Q: The target is an ABM domain-containing protein from Gammaproteobacteria, with this sequence: MSKVILQGHILVPDNDLETVTKALVVHKELTLEEPGCIVFRVSQSTLQPNRFEVYEEFTSREAFEAHQQRIKASEWGEISKNVTRHYQVTDVPTS

The starting design is a 94-residue minibinder: LEELIRAARALIEYYRAVLEYLTEAMEELEDIAELVVRMYRAGEISEEEFQRQFSYYEGLIEEHNVMRSAAFSILQALVPLLEALEEEYRRRNR

Predicted complex (target, then binder):
């Protein structure tokens, strides 16, 4: 069907930075365990520590939407509620 | 028309791979930039050497970020192009 690719960055408020950085470790582990998660990469910018580059791939739109629903109700969703997200998302046909 | 469809599919796969490569490369460059900061804080390199090395790796990171943004824009354009080509193919072969 179609793979979903997400690319962009997030900006974490300075007051939330330590808490969000710690929570990202668990968030990444949980996301990689989800059915349909192919790639989940998050890296902190050295020059701008409150900025994290994000790259994600999911096997389908359904898997991506399931991921979005899980994070809405999760501890990660609450911890990251003040994070601003600057993403582009596209569906890419699989060969 | 079939050749155009095959080319569009190949380009989509190519730019998807480019995005993944650039993301991985930027992570490696950030790791190096962090090492340079740690070496300076530990007194292992001079301030002059720190400025030179940090600026170099941060410049590479920015260059890769620009390339990634451009590659994503190209990928976003290729998907609806492929869809249009496939629809036209179906119309001609109905």
């Amino acid at each position: 069907m179609s793979k979903v690719i997400l690319q962009g960055h997030i900006l974490v408020p300075d007051n939330d930075l330590e808490t969000v950085t710690k929570a990202l470790v668990v968030h990444k582990e949980l996301t990689l365990e989800e059915p349909g998660c192919i790639v989940f990469r998050v890296s902190q910018s050295t020059l701008q520590p409150n900025r994290f580059e994000v790259y994600e791939e999911f096997t389908s739109r359904e898997a991506f939407e399931a991921h979005q629903q899980r994070i809405k109700a999760s501890e990660w969703g609450e911890i990251s509620k003040n994070v601003t997200r600057h993403y582009q998302v596209t569906d890419v046909p699989t060969s | 028309l079939e050749e155009l469809i095959r080319a569009a599919r190949a380009l989509i796969e190519y730019y998807r791979a480019v995005l993944e490569y650039l993301t991985e490369a930027m992570e490696e460059l950030e790791d190096i930039a962090e090492l340079v900061v740690r070496m300076y804080r530990a007194g292992e390199i001079s301030e002059e050497e720190f400025q030179r090395q940090f600026s170099y790796y941060e410049g590479l990171i920015e260059e890769h970020n620009v390339m990634r943004s451009a590659a994503f824009s190209i990928l976003q354009a290729l998907v609806p192009l492929l869809e249009a080509l496939e629809e036209e193919y179906r119309r001609r072969n109905r």

Where do the two meet?

A: Two binder helices lie across the target's strands and adjoining loops. The site offers charged side chains at R41, E53 and E57, nonpolar surface at I5, Y55, V92 and P93, and a loop running from S45 to L47. Every structure and every effect on binding described here is a computer prediction, not a measurement.

Q: With that design as the template, the first round changes E to Y at position 34 and L to Y at position 75. What happens?

A: Binder E34, on helix 1, only grazes target T46, while L75, on helix 2, rests against target V92. The pair scores below the template and yields no reliable pose. Tyrosine may be too bulky at 75, but the two effects cannot be separated.

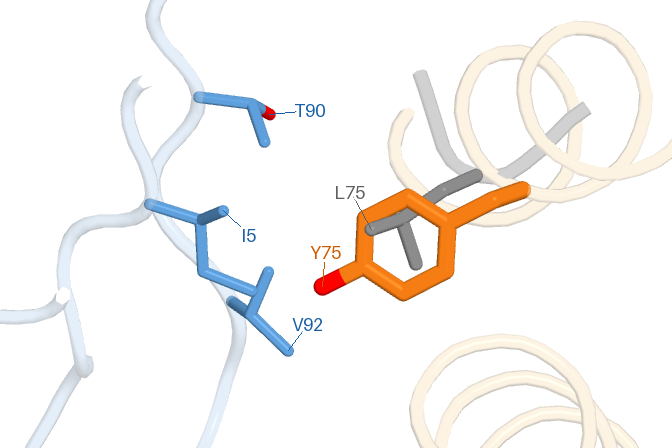
L to Y at position 75, overlaid on the template's pose, with the old side chain gray, the new one orange and target I5, T90 and V92 blue. Only one of the repeated predictions is pictured each time, with dashes for its possible hydrogen bonds; the description keeps to bonds found in a majority of the models.

Q: What about L to E at position 19 with Q to M at position 76?

A: L19, on helix 1, lies against target Y55, and Q76, on helix 2, hydrogen-bonds to target Q88. This variant comes out far behind in the prediction, with no dependable placement. Burying a charge beside Y55 is a plausible cost, though the methionine could contribute.

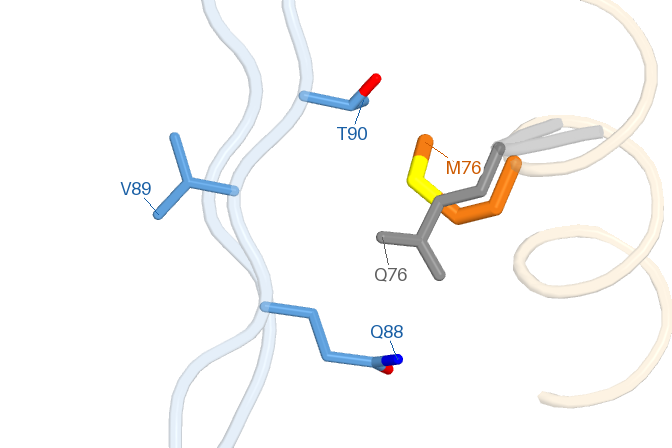
Q to M at position 76, overlaid on the template's pose near target Q88, V89 and T90.

Q: And E to P at position 30?

A: E30, on helix 1, touches target S45 and hydrogen-bonds to both the side chain and backbone of T46. Proline scores about level, so the template stays. It only brushes target Q44 and T46, but binder E20 gains a salt bridge to target R41, and binder R68 a hydrogen bond to the G8 backbone. Such shifts may offset the lost bonds.

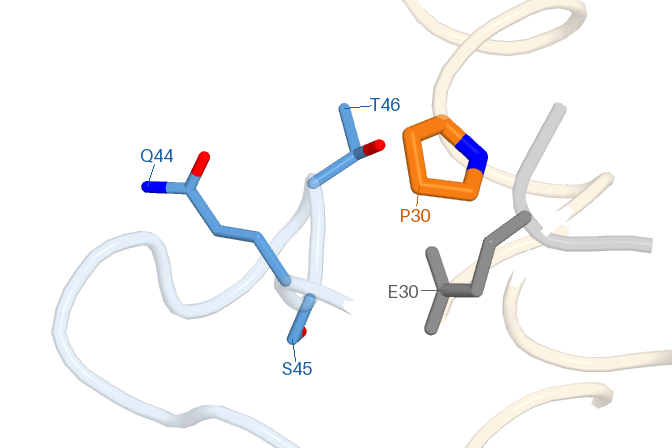
E to P at position 30, with target Q44, S45 and T46.

Q: How does L to T at position 75 fare?

A: This replaces the leucine against target V92, and the calculation disfavors it. No trustworthy pose emerges, but a shorter, more polar side chain probably covers that nonpolar spot poorly, and threonine also suits helices less well.

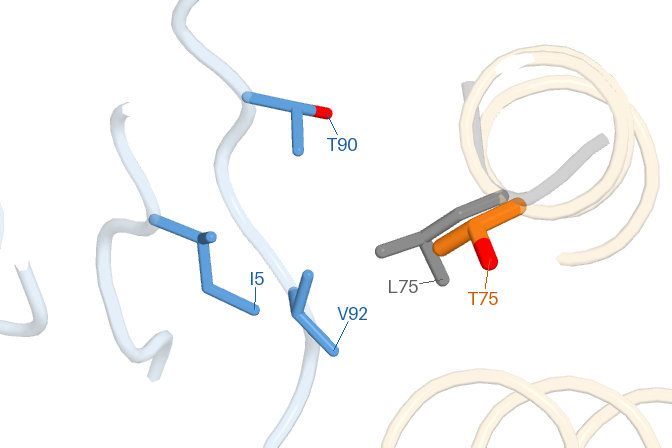
L to T at position 75, overlaid on the template's pose near target I5, T90 and V92.

Q: What does E to F at position 27 do?

A: E27, on helix 1, lies along target R41 and forms a salt bridge with it. Phenylalanine scores far above the template, and this variant takes its place. The ring contacts target R41, V42, S43, E53 and Y55. That broad coverage of the strands seems to outweigh losing this salt bridge and the one from binder R16 to target E57.

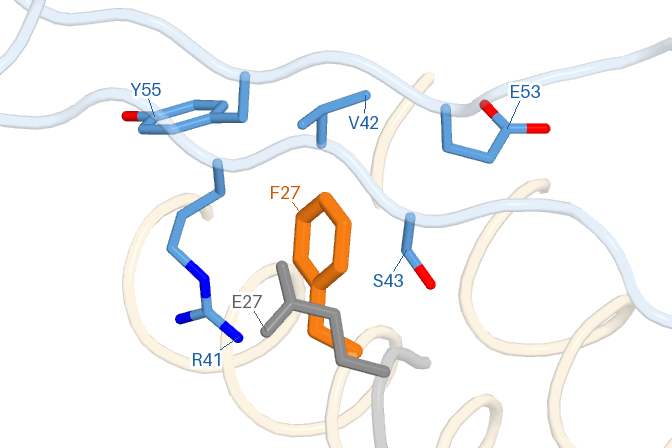
E to F at position 27, with target R41, V42, S43, E53 and Y55.

Q: Next is F to Y at position 72. What follows?

A: F72, on helix 2, nestles among target I5, Q7, Q88, V89 and T90. Tyrosine is inferior by the score. It hydrogen-bonds to T90 and to the backbones of I5 and Q88, but keeps close packing only with Q7 and Q88. The new bonds may not repay the cost of taking a hydroxyl out of water.

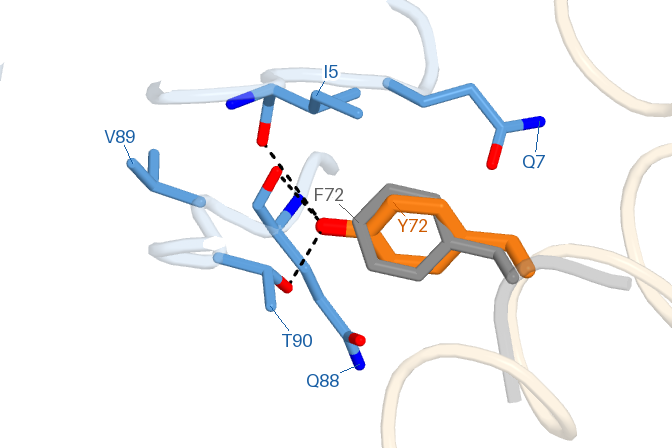
F to Y at position 72, with target I5, Q7, Q88, V89 and T90.

Q: And E to R at position 20?

A: In the current template, E20 on helix 1 has no consistent partner on the target. Arginine comes out ahead in the prediction and is carried forward. It reaches target V39, Y55 and E57, and a long, positive side chain likely suits the neighborhood of E57 better than another acid.

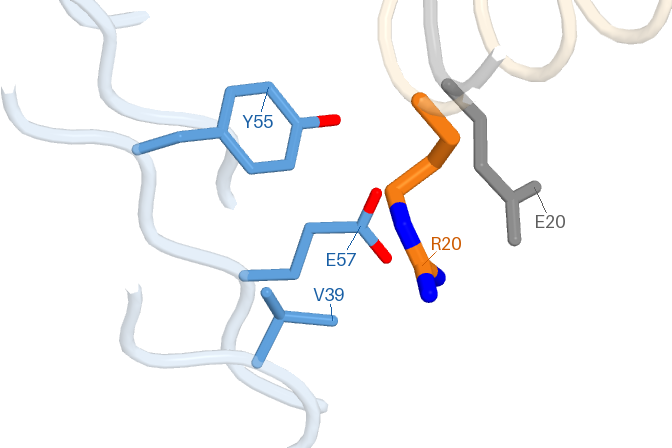
E to R at position 20, with target V39, Y55 and E57.

Q: What about A to L at position 33?

A: A33, on helix 1, touches target T46. The score hardly moves, and alanine stays. Leucine meets the same threonine while binder F54 loses its contact there, so the added bulk appears to bring no net gain.

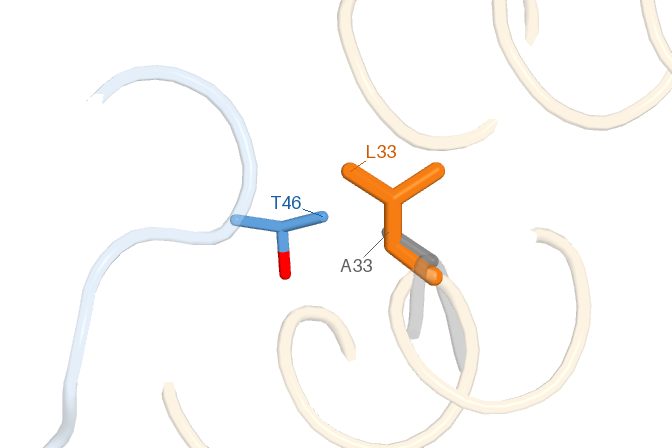
A to L at position 33, with target T46.

Q: How about Q to T at position 76?

A: Here Q76 hydrogen-bonds to target Q88 and leans on T90. The prediction is essentially a tie, leaving the template unchanged. Threonine only skims T90, which suggests that the glutamine's hydrogen bond contributes little.

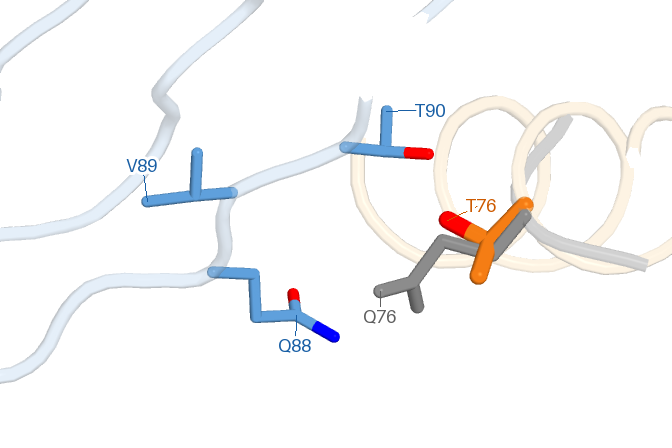
Q to T at position 76, with target Q88, V89 and T90.

Q: The next round changes N to R at position 65. How does it compare?

A: N65, on helix 2, scarcely reaches target E53. Arginine is favored by the calculation and joins the template. It forms a salt bridge with E53, while binder R68 gains a hydrogen bond to the target's V54 backbone and binder I12 meets P93. The longer reach and opposite charge apparently outweigh sitting near the target's positive R51.

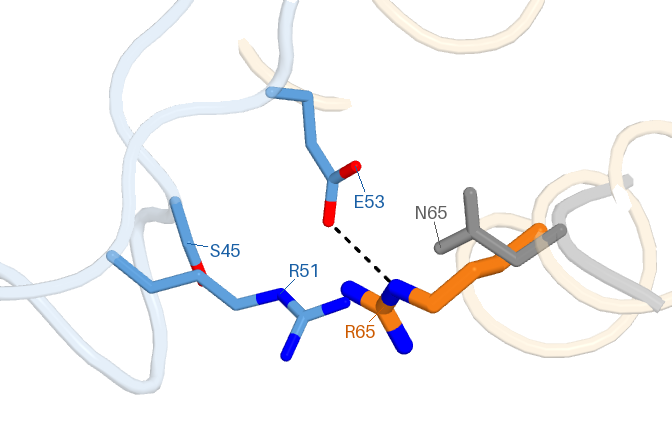
N to R at position 65, with target S45, R51 and E53.

Q: What about R to Y at position 9 together with F to E at position 27?

A: R9, on helix 1, makes only glancing contact with target P93, T94 and S95, while F27 covers target R41, V42, S43 and E53. The pair is superior by the score, and both substitutions are kept. Y9 settles against P93, T94 and S95, and E27 regains its salt bridge to R41 and touches S43. Since phenylalanine scores far above glutamate in the earlier round, the tyrosine's packing may drive the gain. However, the template has changed since then, and neither substitution is isolated here.

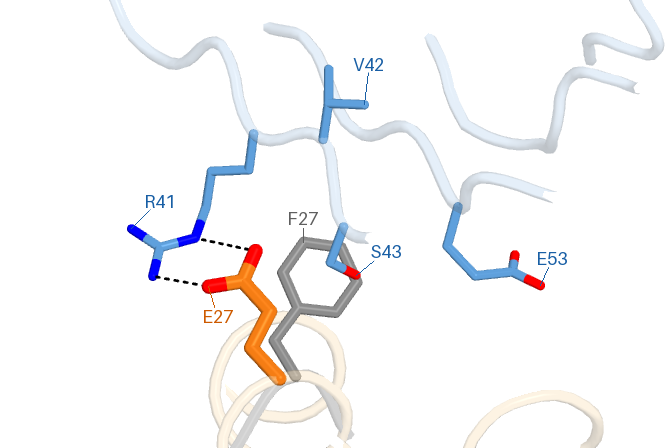
F to E at position 27, with target R41, V42, S43 and E53.

Q: And E to H at position 30?

A: E30 touches target S45 and hydrogen-bonds to T46 through both its side chain and its backbone. Histidine is strongly disfavored by the calculation. It retains the S45 contact and the bond from its own backbone, but loses those made by the side chain. That loss may matter here because, unlike in the proline variant, no contacts appear elsewhere to compensate.

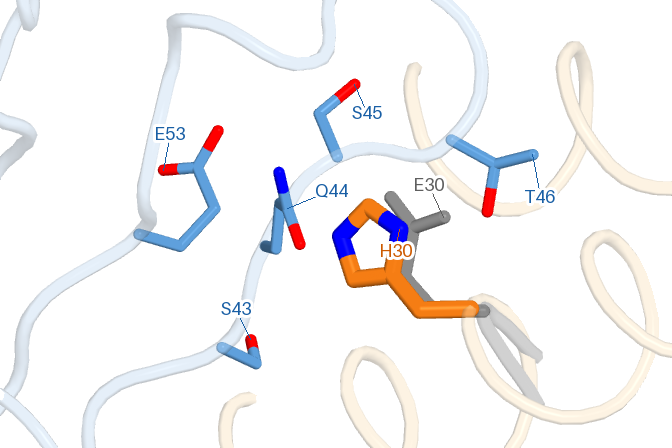
E to H at position 30, with target S43, Q44, S45, T46 and E53.

Q: What does L to F at position 82 do?

A: L82, on helix 2, sits against target P93. The two versions score about the same, so leucine remains. Phenylalanine also meets only P93, and binder V79 loses its contact there, so the ring seems merely to redistribute the packing.

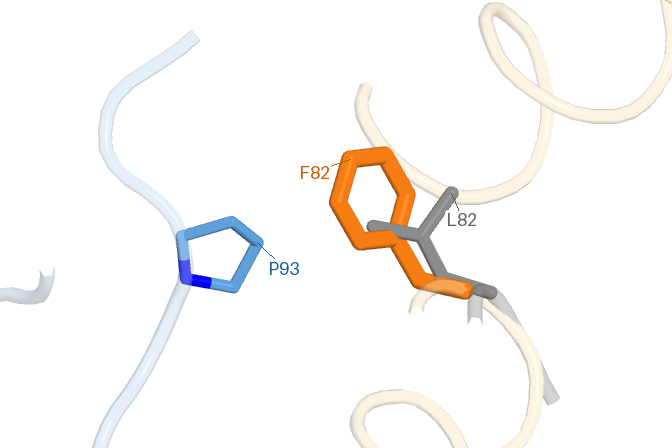
L to F at position 82, with target P93.

Q: How about E to K at position 58 with R to H at position 68?

A: Both are on helix 2. E58 touches target L47, while R68 forms a salt bridge with target E53 and hydrogen-bonds to Q7 and the backbones of G8 and V54. The variant comes out behind in the prediction. K58 still touches L47, whereas H68 rests against Q7 and Y55 without any of arginine's polar links. Their loss is the likelier cause, although the charge reversal at 58 could share the blame.

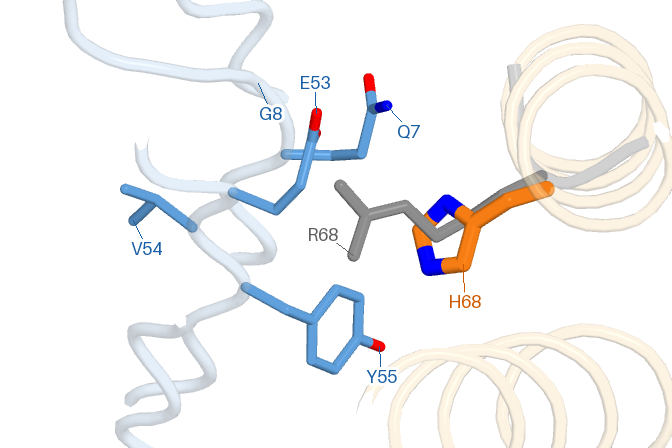
R to H at position 68, with target Q7, G8, E53, V54 and Y55.

Q: And R to V at position 68, on its own?

A: This replaces the same arginine, with its bonds to target Q7, G8, E53 and V54. Valine scores far below the template, and the binder cannot be placed with confidence. Presumably a short, nonpolar side chain can supply neither the reach nor the charge and hydrogen bonds that suit this spot.

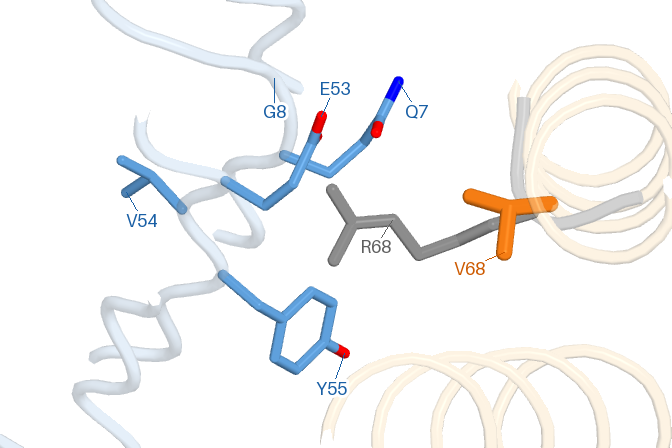
R to V at position 68, overlaid on the template's pose near target Q7, G8, E53, V54 and Y55.

Q: What happens with E to Q at position 30?

A: The template's glutamate lies against target S45 and bonds to T46. Glutamine is inferior by the score. Despite its similar size, it keeps only the S45 contact. This suggests that the carboxylate is the better hydrogen-bond acceptor for this loop, and again nothing is gained elsewhere.

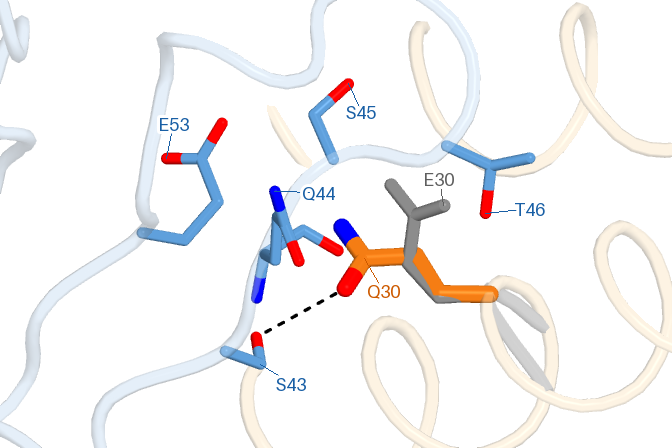
E to Q at position 30, with target S43, Q44, S45, T46 and E53.

Q: What about T to K at position 23 with L to E at position 75?

A: T23, on helix 1, contacts target R41 and Y55, and L75 contacts target V92. The calculation heavily disfavors the pair and gives no reliable pose. Lysine would put a positive charge near R41, and glutamate a negative one on a nonpolar patch, so either or both could be responsible.

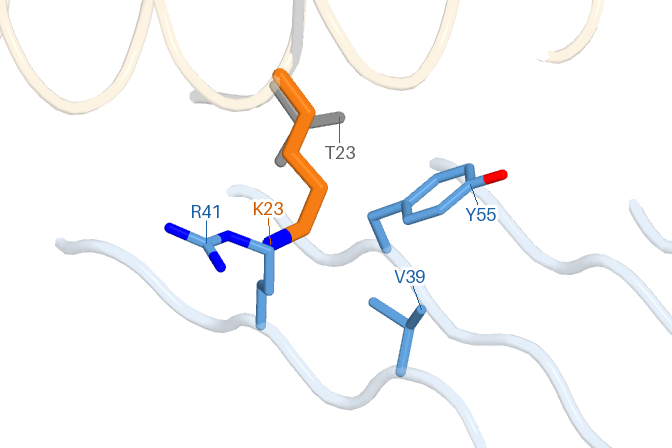
T to K at position 23, overlaid on the template's pose near target V39, R41 and Y55.

Q: And A to S at position 33?

A: A33 rests on target T46. Serine comes out roughly even and is not adopted. It makes only faint contact with T46, while binder E30 picks up packing against target Q44 and T46. Taken with the leucine result, this points to a tolerant position.

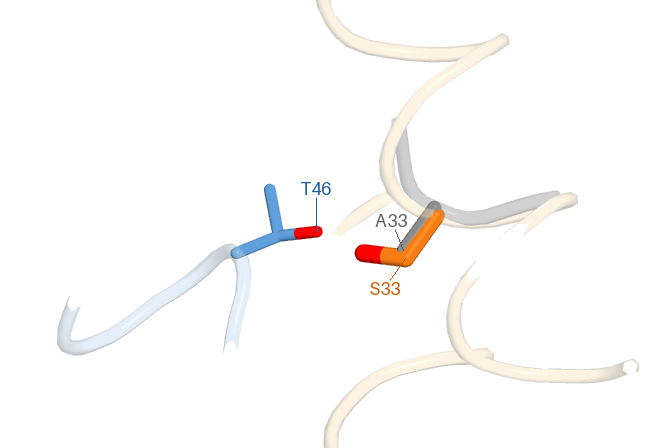
A to S at position 33, with target T46.

Q: Which design ranks highest overall?

A: The template from the eleventh round, which scores far above the start and has a confidently predicted interface. It carries R to Y at position 9, E to R at position 20 and N to R at position 65, with position 27 back at glutamate. Its sequence is: LEELIRAAYALIEYYRAVLRYLTEAMEELEDIAELVVRMYRAGEISEEEFQRQFSYYEGLIEEHRVMRSAAFSILQALVPLLEALEEEYRRRNR

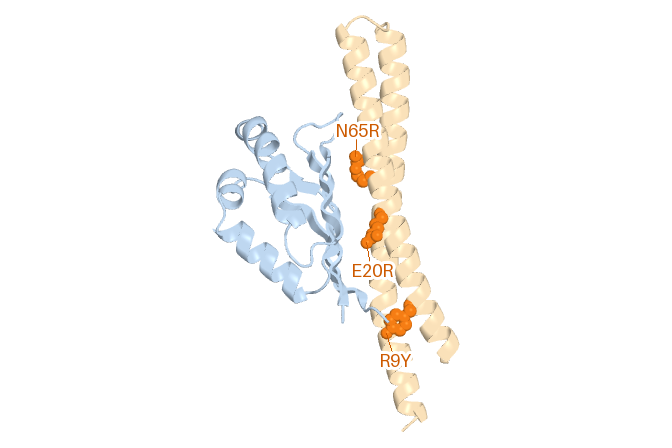
The final complex, with the target pale blue, the binder pale orange and the side chains that differ from the start as orange spheres.

Q: So what does this target want from a binder?

A: The predictions favor arginines facing the target's acids: binder R20 by E57, and R65 and R68 by E53, with R68 also bonding to the target's backbone. They favor glutamate over histidine or glutamine at binder position 30, beside target T46, although proline ties in the starting design.

They also favor nonpolar packing, with binder F72 among the strands near I5 and L75 against V92. Binder L19 on Y55 and Y9 along P93 to S95 fit that pattern, though their evidence comes from paired substitutions. At position 27, phenylalanine is strongly favored as a single change, yet the top design has glutamate paired with target R41. Positions 33, 76 and 82 appear indifferent to the single substitutions tried.

The calculations argue against shortening R68, adding a hydroxyl to F72 or making position 75 polar and, less certainly, against an acid at 19 or a lysine at 23.